# Side-chain substitutions in a nanobody against an Aureimonas DUF403 protein

The target was a DUF403 domain-containing protein from unclassified Aureimonas, or possibly one domain of it.

Target sequence: MTKVMEFAAERDLLHRVHTDLAVARTTNDYDGIKEAVDDLEMIVQHTSFPLLRHRAQGLIARAFDPHDS

Starting nanobody, numbered sequentially: QVQLVESGGGSVQAGGSLRLSCAASGSTISDYTMAWFRQAPGKGREGVAVINGFSFYADAVKGRFTISQDNAKNTLYLQMNSLKPEDTAMYYCAASSRPLLSSRGFEAGEYDYWGQGTQVTVSS

Modelled complex:
Amino acid sequence: MTKVMEFAAERDLLHRVHTDLAVARTTNDYDGIKEAVDDLEMIVQHTSFPLLRHRAQGLIARAFDPHDS
Amino acid sequence: QVQLVESGGGSVQAGGSLRLSCAASGSTISDYTMAWFRQAPGKGREGVAVINGFSFYADAVKGRFTISQDNAKNTLYLQMNSLKPEDTAMYYCAASSRPLLSSRGFEAGEYDYWGQGTQVTVSS
């Protein structure tokens, strides 16, 4: 019960950060990209869910890739 | 577009407890980073606790304060236990559309919406 609610909250949070990262990359907002990466690193550090950690790490790895489309 | 109204403040002896509430309207608080700030006379606003899927606390309140939210009631809470005279301040509820998981979550300038505050007074 509690784990299901935690997962949903963290998944929704990851989605919000992913959306902010995508907007920052599309608009070439370097400071926005850096902020999103800092947030993703906090998710990696604090989540107990391997699926969410893996997703966050993938986003970090591609955040500054100039040919990531 | 979210309006925030705090309540639950009051006077209490050191060692006592209070529960602050922040009723939100106009938007769903689960879509926001929510926080409690406090301001003592002559001091700046100080971040106390942040909730955004995780909960984060200022060092001064860790282990004594608990931030939580009830999405069904669209209400943010701060449970304050083992209160000290140093906790005396005006307490504010704040909301931001940004995730703010880093130390930026404790920066008042990162928050767009604020309540009017509720006074907490802790006497020795």

All structures and binding effects described here were computed, and none was measured.

## Trial 1: P99→A

P99→A, in the binder's CDR3, was predicted to bind worse than the starting sequence, which remained the working design. The proline had packed against target R16 and V17, whereas alanine only grazed these and their neighbors. Binder R98 and R104 gained salt bridges to target E35, but these apparently could not replace the fit of the ring.

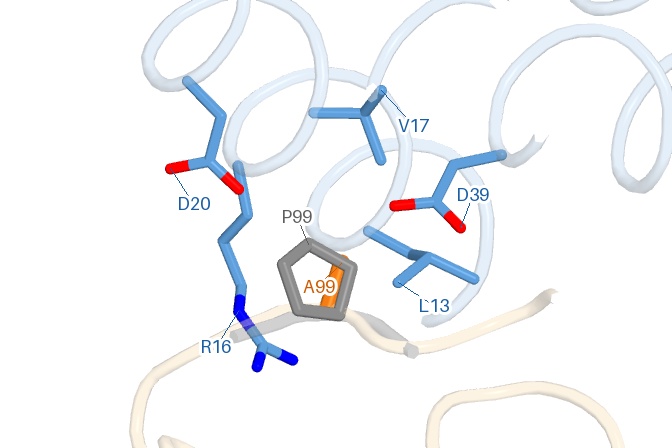
P99→A beside target L13, R16, V17, D20 and D39, with the old side chain gray, the new one orange and target residues blue. Dashes in these pictures mark polar contacts in a single prediction; the text follows the consensus of the predictions, so the two can differ.

## Trial 2: F56→H

In CDR2, F56→H was predicted to be strongly deleterious. Phenylalanine had rested on target M42 and H46, while histidine kept no stable contact. Its smaller, more polar ring was probably a poor partner for methionine.

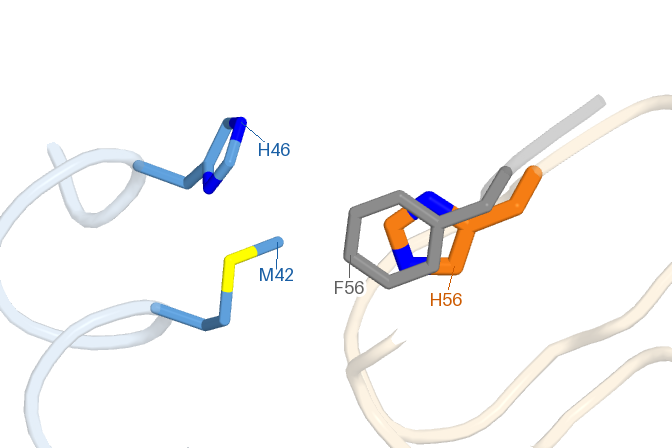
F56→H with target M42 and H46.

## Trial 3: S97→R

The CDR3 substitution S97→R was superior by the score and entered the working design. Both residues hydrogen-bonded to target R16 through their backbone, and arginine added no contact of its own. Binder R104 gained a salt bridge to target E35, but so it had in both earlier trials, leaving the improvement unexplained.

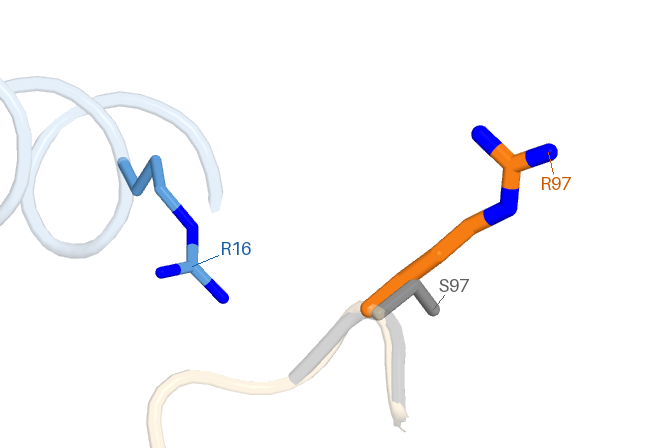
S97→R with target R16.

## Trial 4: F54→E

With F54→E in CDR2, the nanobody was predicted to bind much worse. Phenylalanine had lain against target E10, L13, I43, H46 and T47, and the variant could not be placed reliably on the target. Glutamate probably failed to cover this partly nonpolar patch, and it would have brought a negative charge near E10.

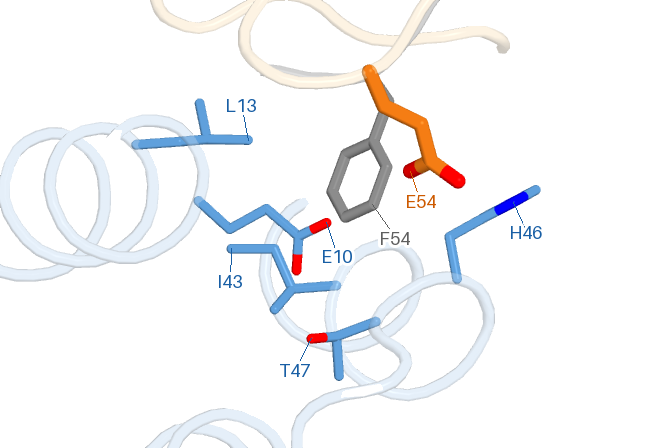
F54→E, with the variant laid onto the earlier design's pose, beside target E10, L13, I43, H46 and T47.

## Trial 5: L101→M

L101→M, in CDR3, was far inferior by the score. Methionine retained leucine's packing against target L13, D39 and M42 but lost the backbone hydrogen bond to D39. Binder F56 also lost contact with target M42. Hydrophobicity alone seemed insufficient, perhaps because the flexible, unbranched chain seated the loop differently.

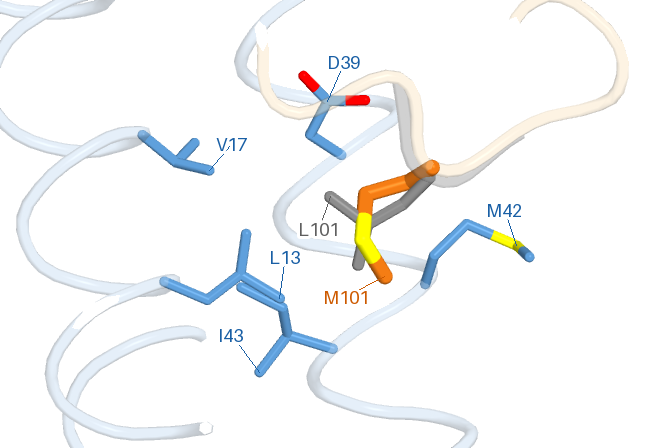
L101→M with target L13, V17, D39, M42 and I43.

## Trial 6: L101→K

Predicted binding was much worse with L101→K. Leucine's packing and backbone hydrogen bond gave way to an uncertain binding mode. Although target D39 offered an opposite charge, burying lysine beside L13 and M42 was probably too costly.

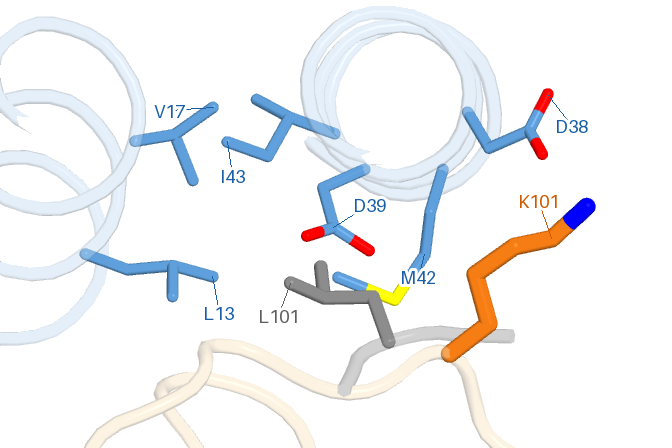
L101→K with target L13, V17, D38, D39, M42 and I43.

## Trial 7: L101→I

L101→I was predicted to be neutral, and the working design kept leucine. Isoleucine packed against target L13, D39, M42 and I43 and preserved the backbone hydrogen bond to D39. A branched aliphatic side chain of the same size appeared to serve equally well, even though binder R104 lost its hydrogen bond to target E35 and its salt bridge to D39.

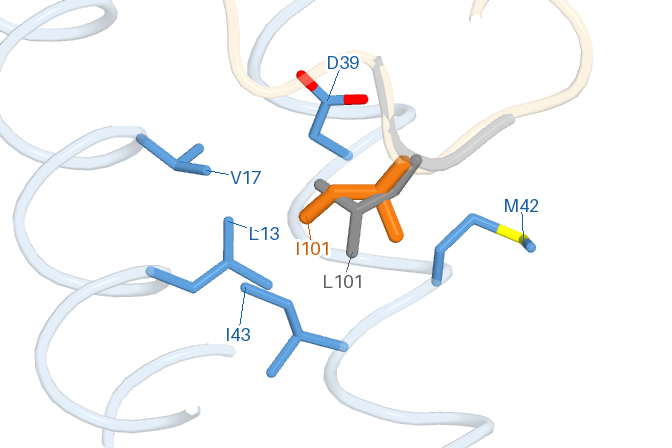
L101→I with target L13, V17, D39, M42 and I43.

## Trial 8: L101→N

The prediction for L101→N was strongly deleterious. Of leucine's packing partners on the target, asparagine kept only M42, and the backbone hydrogen bond to D39 disappeared. Because asparagine roughly resembles leucine in shape, the result suggested that the site also required a nonpolar surface.

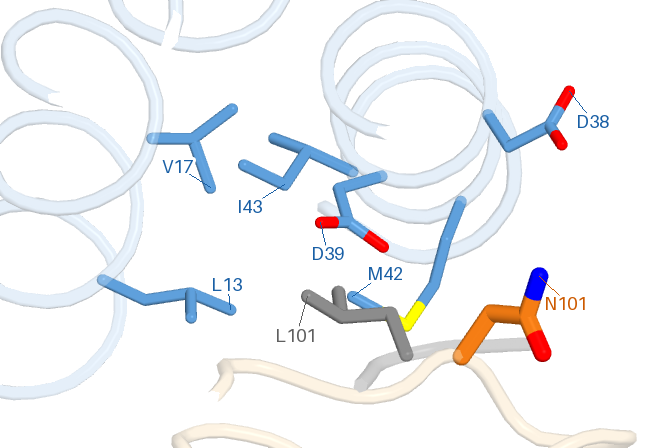
L101→N with target L13, V17, D38, D39, M42 and I43.

## Trial 9: L101→G

L101→G was predicted to bind far worse. Glycine merely brushed target M42, giving up leucine's packing and its hydrogen bond to D39. New contacts elsewhere, including a salt bridge from binder R98 to target D39, did not compensate. Removing the side chain probably left a gap and loosened the loop.

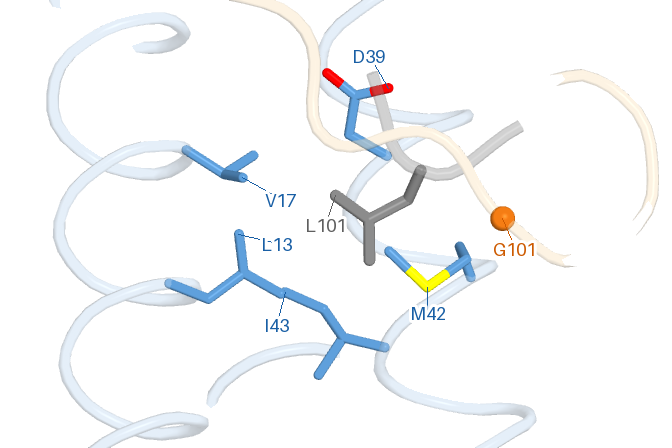
L101→G with target L13, V17, D39, M42 and I43.

## Trial 10: S96→R

By the score, S96→R in CDR3 was about level with the working design, and it was not retained. Serine had scarcely reached target R16, and arginine found no lasting partner. Elsewhere, gains such as a salt bridge from binder R98 to target D20 may have balanced losses such as the one from binder R104 to target D39.

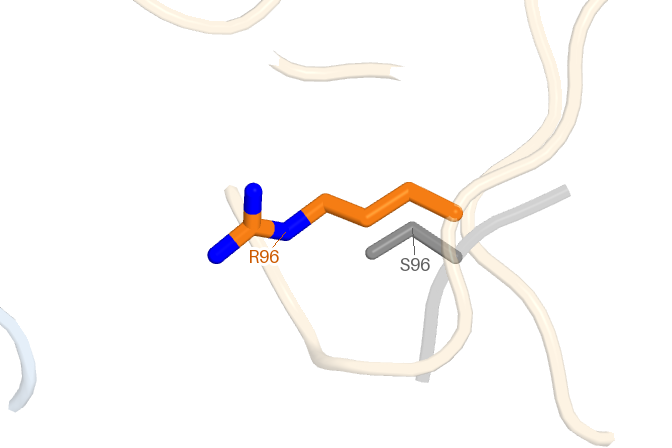
S96→R, with no target residue close enough to be drawn.

## Trial 11: N52→D

N52→D, in CDR2, was predicted to be beneficial and joined R97 in the working design. Asparagine had made only glancing contact with target L13 and R16, whereas aspartate formed a salt bridge with R16. Binder P99 gained packing against target L13, and binder T33 lost a hydrogen bond to R16. The likely advantage was a complementary charge supplied with almost no change in size.

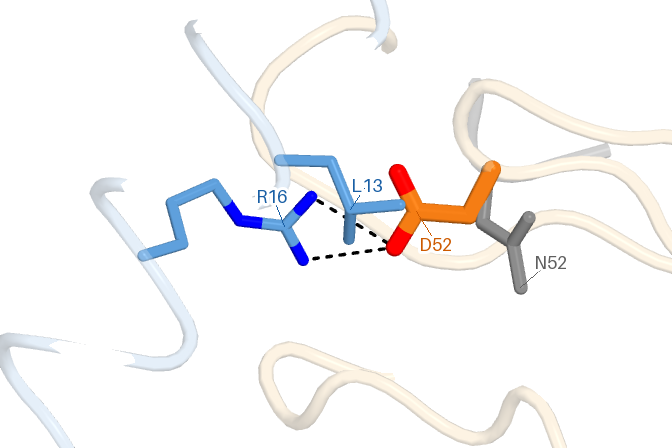
N52→D with target L13 and R16.

## Trial 12: S102→T

The nanobody was predicted to bind better with S102→T in CDR3, and this substitution was also carried forward. Serine had sat loosely near target D39 and M42, while threonine packed against D38. The added methyl group plausibly filled a little space while leaving the hydroxyl in place.

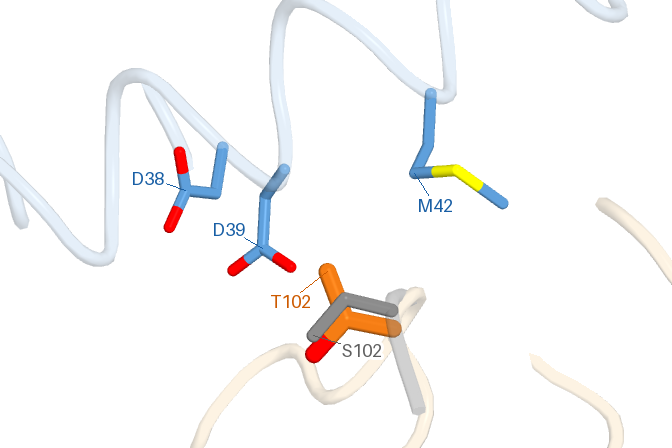
S102→T with target D38, D39 and M42.

## Trial 13: P99→K

P99→K was markedly inferior by the score. Lysine packed against target L13, R16 and V17 as proline had, and added a salt bridge to D20, but it placed a positive charge close to R16. The backbone hydrogen bonds from binder R97 to target R16 and from binder L101 to target D39 were both lost. Repulsion may have contributed, although the earlier alanine result suggested that proline's rigid ring mattered in itself.

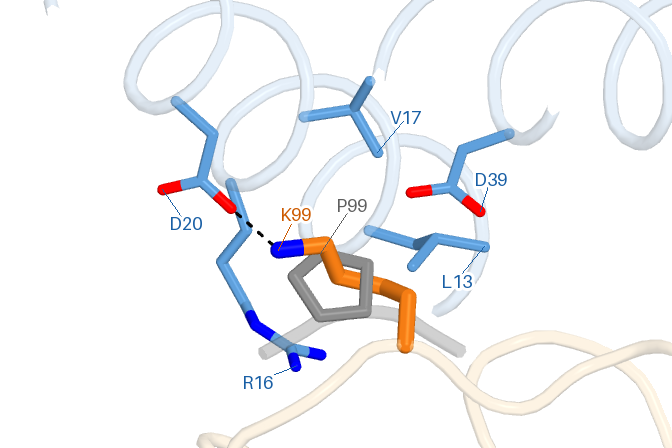
P99→K with target L13, R16, V17, D20 and D39.

## Trial 14: D52→L

A strongly deleterious effect was predicted for D52→L. Leucine exchanged the salt bridge to target R16 for packing against L13, while binder P99 lost its hold on both residues. Together with the asparagine result, this suggested that position 52 was better used to pair with arginine than to add nonpolar contact.

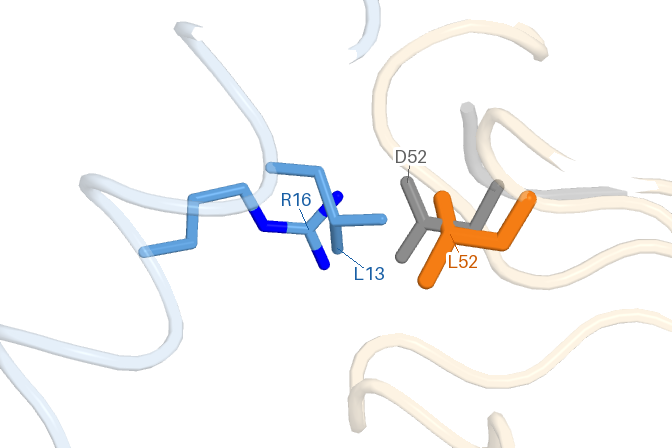
D52→L with target L13 and R16.

## Trial 15: L101→F

L101→F was predicted to bind much worse. Phenylalanine still packed against target L13, D39 and M42, but lost leucine's contact with I43 and the backbone hydrogen bond to D39. Binder T102 shifted from target D38 to M42, consistent with a bulky ring displacing the loop.

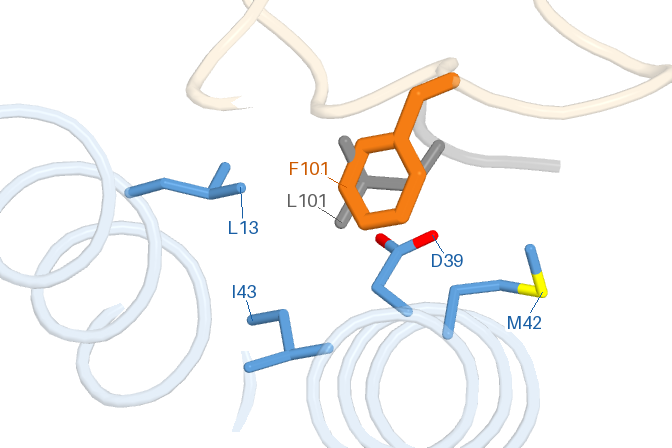
L101→F with target L13, D39, M42 and I43.

## Trial 16: L101→Y

By the score, L101→Y was far inferior. Leucine had fitted among target L13, D39, M42 and I43, but with tyrosine no dependable arrangement of the complex emerged. The ring probably posed the same problem as phenylalanine, with a hydroxyl to accommodate as well.

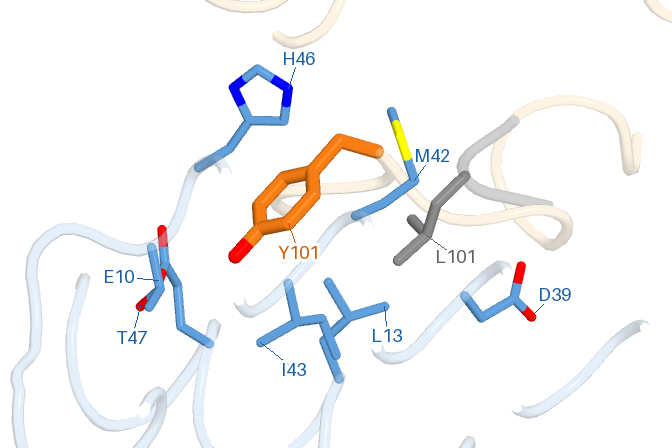
L101→Y with target E10, L13, D39, M42, I43, H46 and T47.

## The resulting design

The best design combined N52→D + S97→R + S102→T. It was predicted to bind far better than the starting nanobody, and its interface was modelled with confidence.

Final sequence: QVQLVESGGGSVQAGGSLRLSCAASGSTISDYTMAWFRQAPGKGREGVAVIDGFSFYADAVKGRFTISQDNAKNTLYLQMNSLKPEDTAMYYCAASRRPLLTSRGFEAGEYDYWGQGTQVTVSS

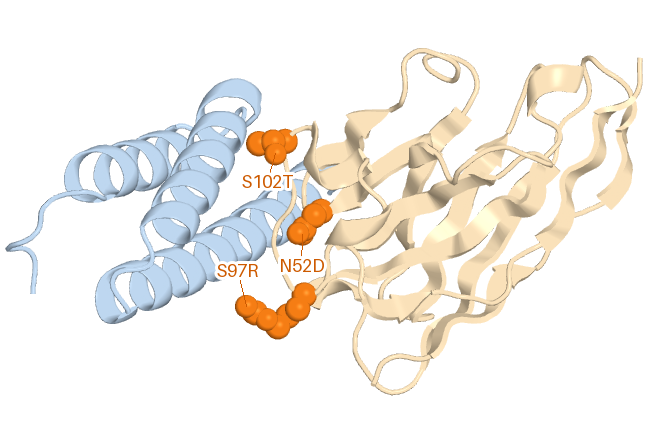
The whole final complex, with the target pale blue, the binder pale orange and the side chains that differ from the start as orange spheres.

## What the predictions favored

The predictions favored nonpolar cover for the largely helical target surface around L13, M42, I43 and H46. Binder F54 and F56 supplied aromatic rings, and P99 fitted against target L13, R16 and V17. Binder position 101 needed leucine or isoleucine, the only residues tried that held the backbone hydrogen bond to target D39.

Around this core, target R16 was best met by aspartate at binder position 52, alongside backbone hydrogen bonds from binder D31 and R97. Arginine was preferred to serine at 97 for unclear reasons. On the target's acidic side, binder T102 packed against D38, while binder R98 and R104, neither of which was varied, formed salt bridges with E35.

The substitutions to avoid were polar or charged replacements for F54 and F56, alanine or lysine at 99, and leucine at 52. At 101, the predictions disfavored aromatic, polar and unbranched side chains, as well as glycine. New salt bridges did not rescue designs that disturbed the fit of the core.